# Changing an antibody's contacts with an AlpA family regulator

The target is an AlpA family transcriptional regulator from Burkholderiales, or possibly one domain of it. The site combines a helix near the C-terminus with neighbouring loops and part of the N-terminal segment. The binder is an antibody Fv.

Target: MNPPTQITYPAGALLRVSQICRNTKTGQPGLLPINRATWYKWIAAGRVPEGRKLGEKTTVWPIEQVLNIGHAADA

Starting design: VH: EVKLEESGGGLVQPGGSLKLSCAASGFTLNDNNLSWVRQTPDKRLELVAATFVIPNYLYYPDSVKGRFTISRDRAKNTLYLQMSSLKSEDTAMYYCTRIRFPGTNPTSYWGQGTLVTVSA VL: DIVMTQSQKFMSTSVGDRVTVTCKASQNVWNSVAWYQQKPGQSPKGLIYSAKRRYSGVPDRFIGSGSGTDFTLTISNVQSGDLAEYFCQQQWILPFTFGAGTKLELK

Predicted structure:
Amino acid sequence: MNPPTQITYPAGALLRVSQICRNTKTGQPGLLPINRATWYKWIAAGRVPEGRKLGEKTTVWPIEQVLNIGHAADA
Amino acid sequence: EVKLEESGGGLVQPGGSLKLSCAASGFTLNDNNLSWVRQTPDKRLELVAATFVIPNYLYYPDSVKGRFTISRDRAKNTLYLQMSSLKSEDTAMYYCTRIRFPGTNPTSYWGQGTLVTVSA
Amino acid sequence: DIVMTQSQKFMSTSVGDRVTVTCKASQNVWNSVAWYQQKPGQSPKGLIYSAKRRYSGVPDRFIGSGSGTDFTLTISNVQSGDLAEYFCQQQWILPFTFGAGTKLELK
């Protein structure tokens, strides 16, 4: 497993799903090793809050909501 | 059994340095988001350092940025807080915590704390 | 930083009562609020996460509620062991800030 690269976003940085999730068509990595479908399943299940809307077509999440989810299971 | 055990606290003069340790057992530090939280004598709680795994991310509030450094020793399964340029306002009980948002089987783990006293 | 305000520093109660501890965030934190209990001489213990969900092993009499900016922890049928200090914490953006605490005391 490649070690994760330390990211430099400031606290409170607002991210779109394309930055959070892996792009399954291009293979472009996201901050989490999951696809968009999984992210939206987590939102529907209440594990991730609904995002903040910036106008009609843009939804964002603070990086902290990505950080809070990106945890391995208990040992 | 899961445990977090802090050590390394003590009495230090202003401007001094101290390194806190947090030994973890029952789980692997590499796979967990971890933090140091302090409780000042007036009982207020403050996050002073955090390390996240996925994505890899470090956080320090402005009150300690540049003076405190959080780090992991994977071989010893131990978290550290290196503190320098200590001030009287850094006097607190320091807790090692696991930052855990519930996914499946949520648990809350805090150590018992180690006391740091900064006094002239 | 997001300020979490617990307007009552002390609350008096009796065993068997129902009490409600309040916490107000200075901005929207969605449901990203946790509650902690701290008994004298002990470290904090998590009670509630995501505003309304109990950690494993937490009795049903601890009830979290709220969203956005206004949050409550209700303790029904207060037991003597519930006499402690209670803190809210927002977990929406870093630093994850705490309220100043509400100490629950006997009348």

Binder residues are marked HC (heavy chain) or LC (light chain) and numbered sequentially along each chain. Unmarked residues belong to the target. Every structure and binding effect here is computed, and none has been measured.

## Step 1: HC Tyr59 to Ser

HC Tyr59, in CDR-H2, rests against Ala11. With serine, the design scores far below the start, and the complex cannot be modelled reliably. Serine is probably too small to replace the ring's surface.

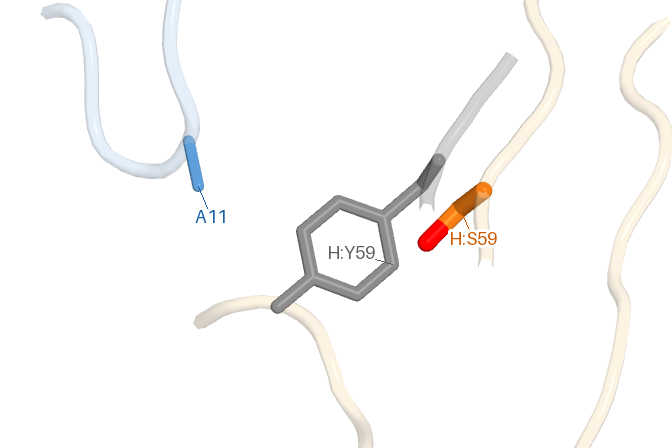
HC Tyr59 to Ser near Ala11, with the old side chain gray, the new one orange and target residues blue. Dashes in these pictures mark polar contacts in a single prediction; the text counts only contacts that most of the models share.

## Step 2: HC Pro102 to Asn

HC Pro102, in CDR-H3, has no stable contact with the target. The variant outperforms the start in silico and becomes the best design so far. The asparagine lies against Arg47 and hydrogen-bonds to its backbone, while HC Asn56 loses its packing with Pro4. The gain plausibly comes from a side-chain amide that can bond where proline cannot.

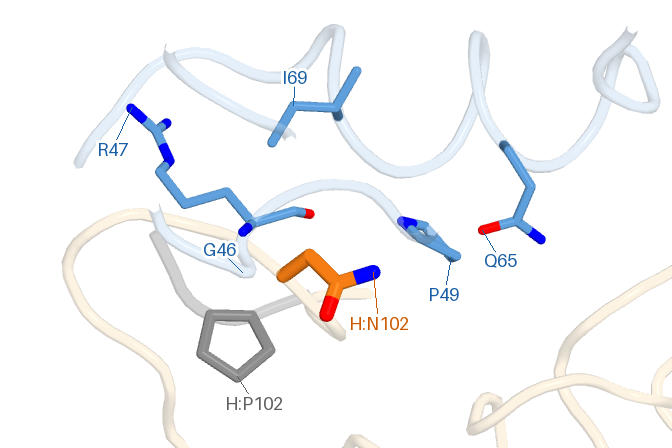
HC Pro102 to Asn, with Gly46, Arg47, Pro49, Gln65 and Ile69.

## Step 3: HC Asn33 to Asp

In CDR-H1, HC Asn33 hydrogen-bonds to the backbone of Leu67. Predicted binding is far weaker after the change. Aspartate instead touches and bonds to His71. Despite its similar shape, it cannot donate a hydrogen bond to a backbone carbonyl, which may explain the drop.

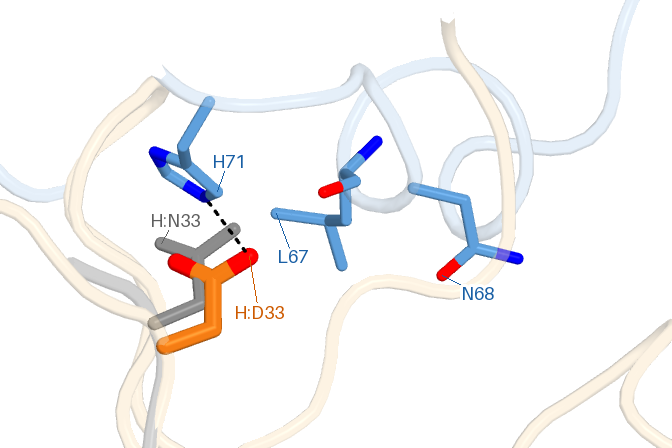
HC Asn33 to Asp, with Leu67, Asn68 and His71.

## Step 4: HC Arg98 to Glu

HC Arg98, in CDR-H3, forms a salt bridge with Asp74 in the starting design but has no lasting target contact in the best design so far. Glutamate comes out behind in the prediction. It makes no stable contact either, though some appear elsewhere. Repulsion from Asp74 is possible, but the contacts do not explain the result.

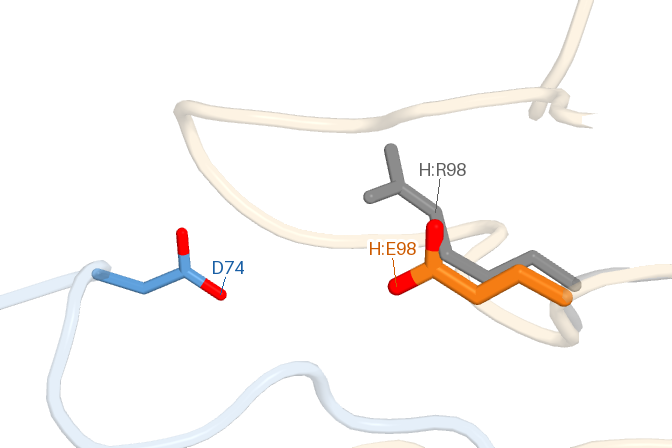
HC Arg98 to Glu, with Asp74.

## Step 5: HC Tyr57 to Asp

HC Tyr57, in CDR-H2, nestles among Ile7, Tyr9, Ile63 and Leu67 and hydrogen-bonds to the backbone of Tyr9 and Ala11. The aspartate variant is far inferior by the score and has no dependable binding orientation. A short, charged side chain likely suits this hydrophobic patch poorly.

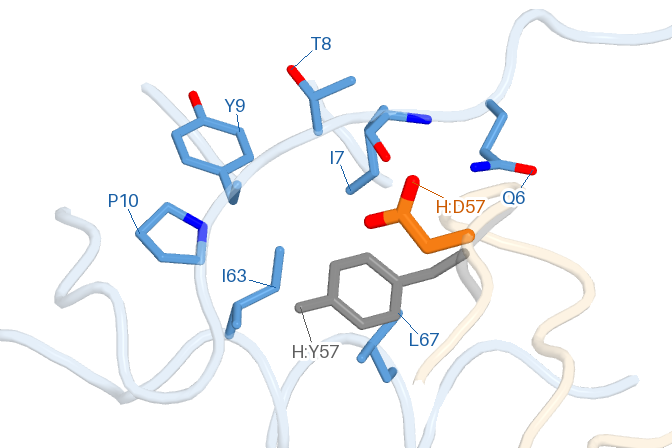
HC Tyr57 to Asp, overlaid on the earlier design's pose, with Ile7, Tyr9, Ile63 and Leu67.

## Step 6: HC Pro55 to Leu

Also in CDR-H2, HC Pro55 contacts Ile7, Leu31 and Leu67. Leucine scores about level with it, so proline stays. The new side chain meets Tyr9 and Leu31. HC Ile54 picks up Val66 and Leu67, while HC Asn56 and HC Tyr57 lose their hold on Ile7. These exchanges seem to cancel out.

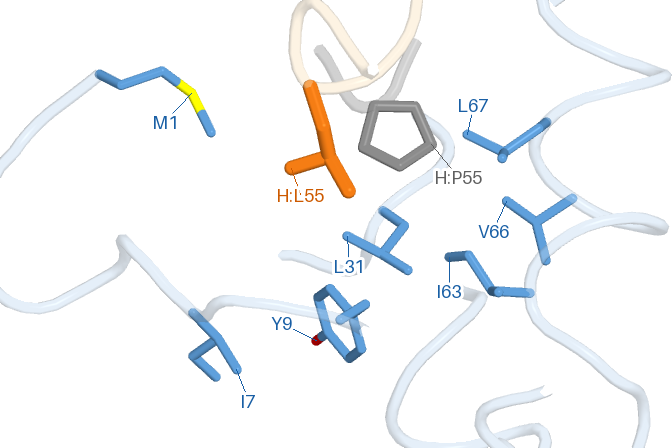
HC Pro55 to Leu, with Ile7, Tyr9, Leu31, Val66 and Leu67.

## Step 7: LC Trp30 to Lys

LC Trp30, in CDR-L1, lies against Arg52. With lysine, the design underperforms badly in silico, and its placement becomes uncertain. An aromatic ring is a good partner for arginine, whereas another positive charge would be expected to repel it.

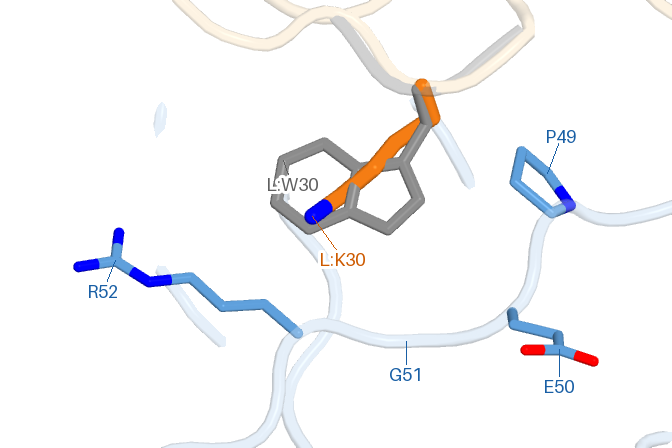
LC Trp30 to Lys, overlaid on the earlier design's pose, with Pro49, Glu50, Gly51 and Arg52.

## Step 8: LC Leu94 to Val

LC Leu94, in CDR-L3, touches Glu64 and bonds to it through its own backbone. Valine scores far below the best design so far and yields no trustworthy model of the complex. Being shorter and branched close to the backbone, it may cover Glu64 less well or distort the loop.

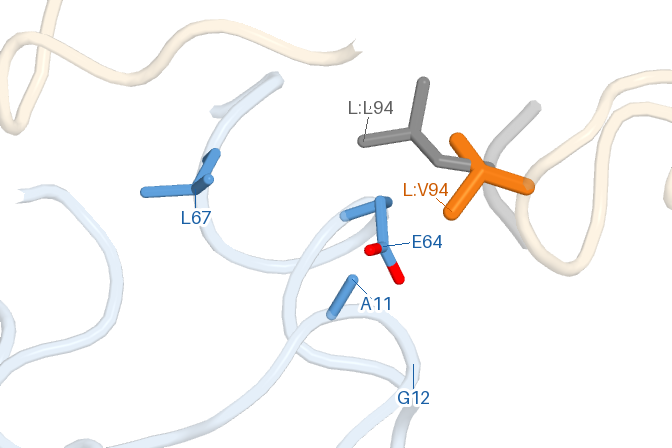
LC Leu94 to Val, with Ala11, Gly12, Glu64 and Leu67.

## Step 9: LC Phe96 to Lys

LC Phe96, in the same loop, also rests on Glu64. Lysine makes predicted binding much weaker. It forms no salt bridge or other steady target contact, and LC Ile93 loses touch with Gly12. The ring's packing apparently matters more than a nearby opposite charge.

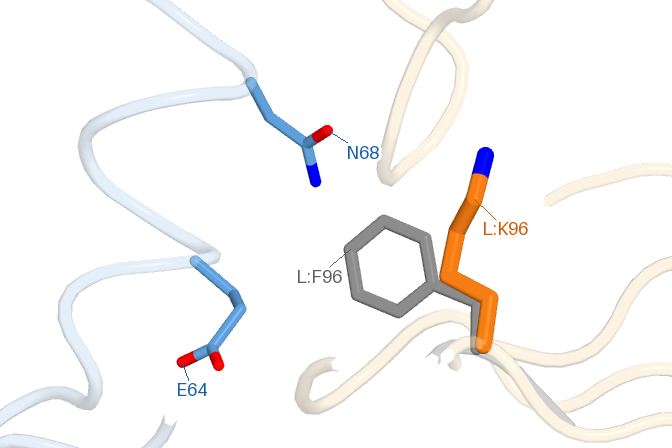
LC Phe96 to Lys, with Glu64 and Asn68.

## Step 10: HC Tyr57 to Phe

This change removes the hydroxyl from HC Tyr57, which sits in the hydrophobic patch and bonds to the backbone of Tyr9 and Ala11. The variant is inferior by the score. Phenylalanine touches Pro10, Ile63 and Leu67, but those hydrogen bonds vanish, as do several CDR-H2 contacts with Ile7. Aspartate's larger loss suggests that both ring and hydroxyl contribute.

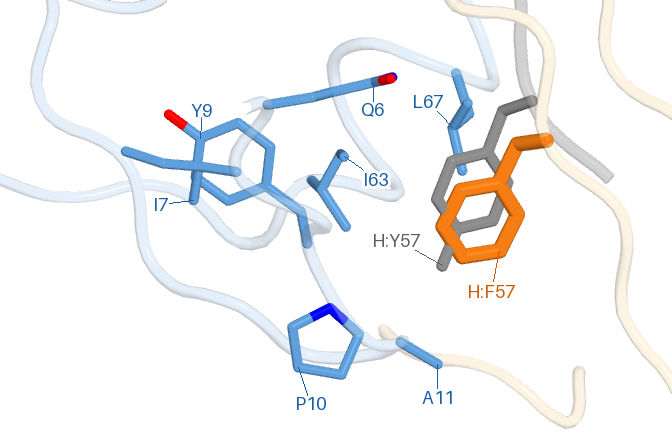
HC Tyr57 to Phe, with Ile7, Tyr9, Pro10, Ala11, Ile63 and Leu67.

## Step 11: LC Ile93 to Arg

In CDR-L3, LC Ile93 contacts Gly12, Pro62 and Glu64. Arginine comes out far behind in the prediction. It keeps these partners and adds a salt bridge with Glu64 and a hydrogen bond to the Gly12 backbone. However, it sits near the like charge of Arg52, and CDR-H2 loses packing with Gln6, Ile63 and Gly70. Those costs may outweigh the new bonds.

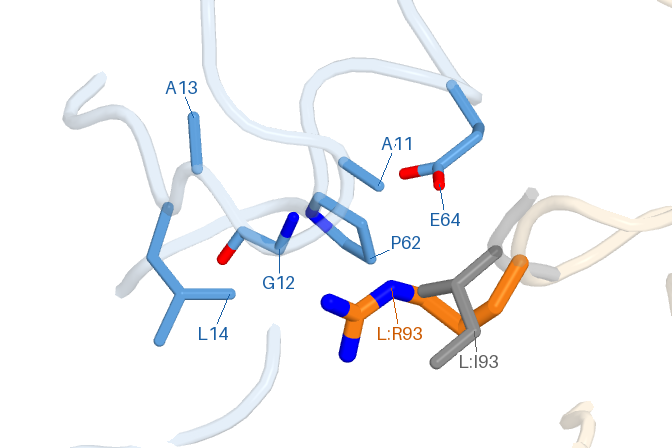
LC Ile93 to Arg, with Gly12, Pro62 and Glu64.

## Step 12: LC Ser32 to Val

LC Ser32, in CDR-L1, only grazes Pro49 and Gln65. Predicted binding is stronger with valine, and this variant, which retains HC Asn102, becomes the best design so far. Valine fits against Pro49 and Gln65, probably filling a small gap with nonpolar surface. HC Asn102 also gains a bond from its backbone to Arg47, though CDR-H2 loses contact with Gln6 and Ile63.

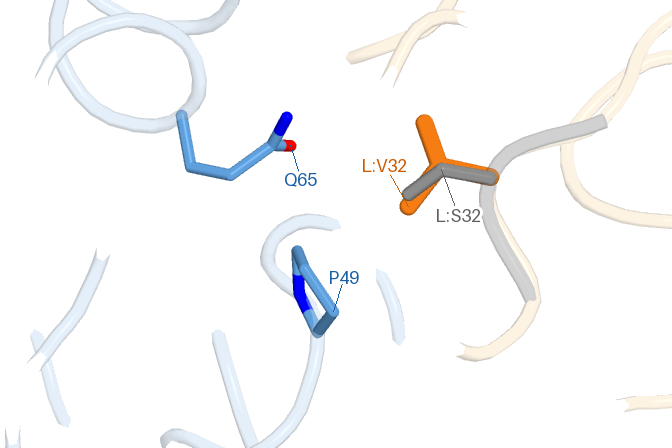
LC Ser32 to Val, with Pro49 and Gln65.

## Step 13: HC Asn105 to Gly

HC Asn105, in CDR-H3, makes no persistent target contact. Glycine performs about equally in silico and is not kept. It too stays clear of the target, and the bond from the HC Asn102 backbone to Arg47 disappears at little apparent cost.

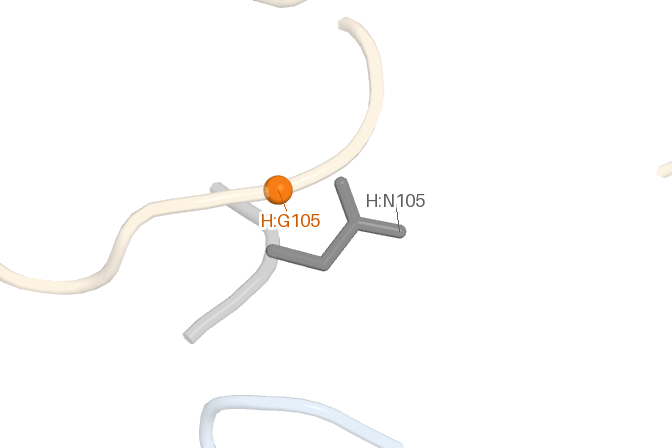
HC Asn105 to Gly, with no target residue close enough to be drawn.

## Step 14: HC Thr104 to Asn

HC Thr104, in CDR-H3, brushes Arg47. The prediction is essentially unchanged with asparagine, so threonine remains. The new contact is just as faint, suggesting that either polar side chain serves at this edge.

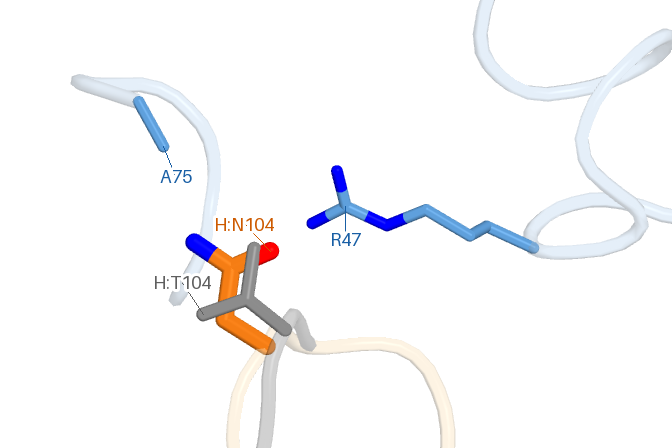
HC Thr104 to Asn, with Arg47 and Ala75.

## Step 15: HC Val53 to Thr

HC Val53, in CDR-H2, does not consistently touch the target. Threonine underperforms it in silico. The new residue just reaches His71, and the HC Asn102 backbone loses its bond to Arg47. Step 13 tolerates that same loss, so the contacts leave this result unexplained.

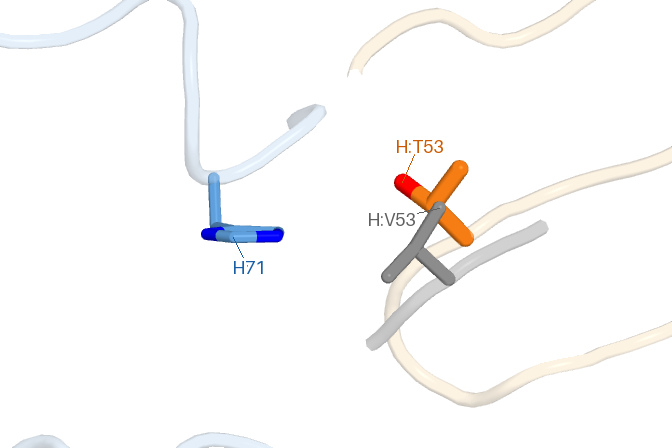
HC Val53 to Thr, with His71.

## Step 16: LC Leu94 to His

LC Leu94 meets Glu64 through packing and a backbone hydrogen bond. Histidine scores about the same and is not carried forward. It preserves these interactions and adds a side-chain bond to Glu64, but hydrogen bonds from HC Tyr57 to Ala11 and from HC Asn102 to Arg47 are lost. Set beside valine, this suggests that reach and shape count for more than hydrophobicity here.

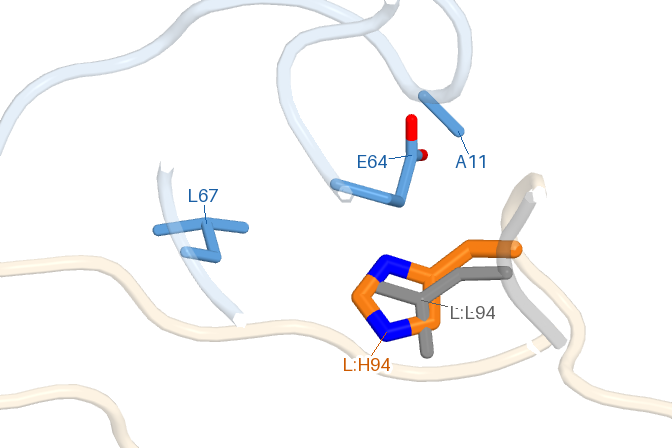
LC Leu94 to His, with Ala11, Glu64 and Leu67.

## Step 17: LC Gln91 to Glu

The backbone of LC Gln91, in CDR-L3, hydrogen-bonds to Gln65 and Asn68. Glutamate comes out behind in the prediction. The bond to Gln65 survives, but the one to Asn68 does not. The added charge may shift the loop or sit poorly near Glu64.

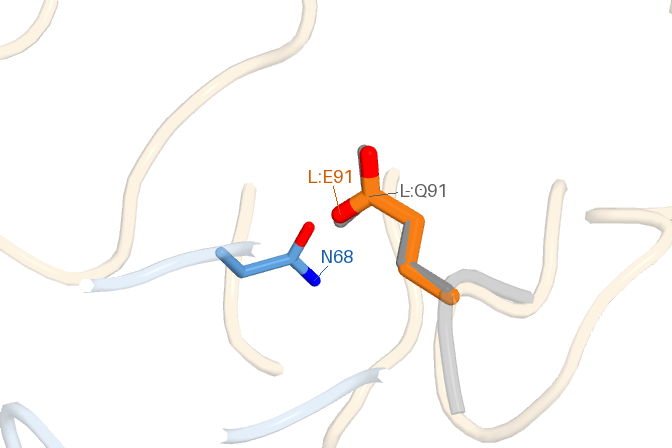
LC Gln91 to Glu, with Asn68.

## The resulting design

The best design overall comes from step 12 and combines HC Pro102 to Asn with LC Ser32 to Val. It scores far above the start, and its interface is predicted with confidence.

Final design: VH: EVKLEESGGGLVQPGGSLKLSCAASGFTLNDNNLSWVRQTPDKRLELVAATFVIPNYLYYPDSVKGRFTISRDRAKNTLYLQMSSLKSEDTAMYYCTRIRFNGTNPTSYWGQGTLVTVSA VL: DIVMTQSQKFMSTSVGDRVTVTCKASQNVWNVVAWYQQKPGQSPKGLIYSAKRRYSGVPDRFIGSGSGTDFTLTISNVQSGDLAEYFCQQQWILPFTFGAGTKLELK

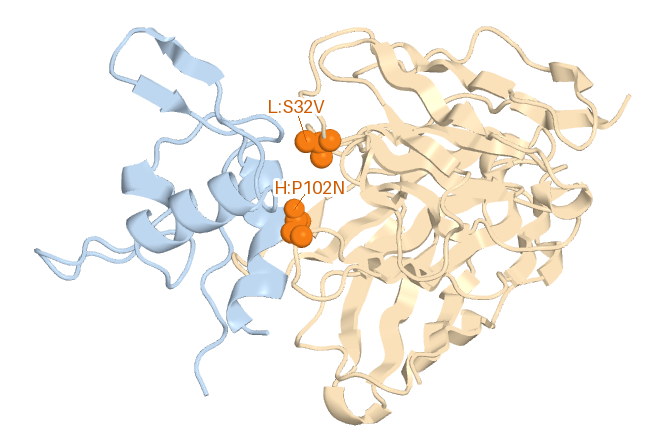
The whole final complex, with the target pale blue, the binder pale orange and side chains that differ from the start as orange spheres.

## What this target wants from a binder

Near the target's N-terminal segment, the predictions favor tyrosines: HC Tyr57 for both hydrophobic packing and hydrogen bonds to the backbone, and HC Tyr59 to cover Ala11. HC position 55 accepts proline or leucine. Along the helix, they favor a neutral hydrogen-bond donor at HC position 33 and, around Glu64, LC Gln91, LC Ile93, LC Phe96 and leucine or histidine at LC position 94.

On the stretch from Arg47 to Arg52, the modelled preferences are asparagine at HC position 102 to bond with the backbone, a compact nonpolar residue at LC position 32 against Pro49, and tryptophan at LC position 30. HC positions 104 and 105 appear tolerant, while HC Val53 and HC Arg98 are worth keeping despite lacking steady target contacts.

The predictions disfavor shrinking the aromatic residues or LC Leu94, and introducing charge. Every change to a charged residue tried here weakens predicted binding, even when it creates a salt bridge.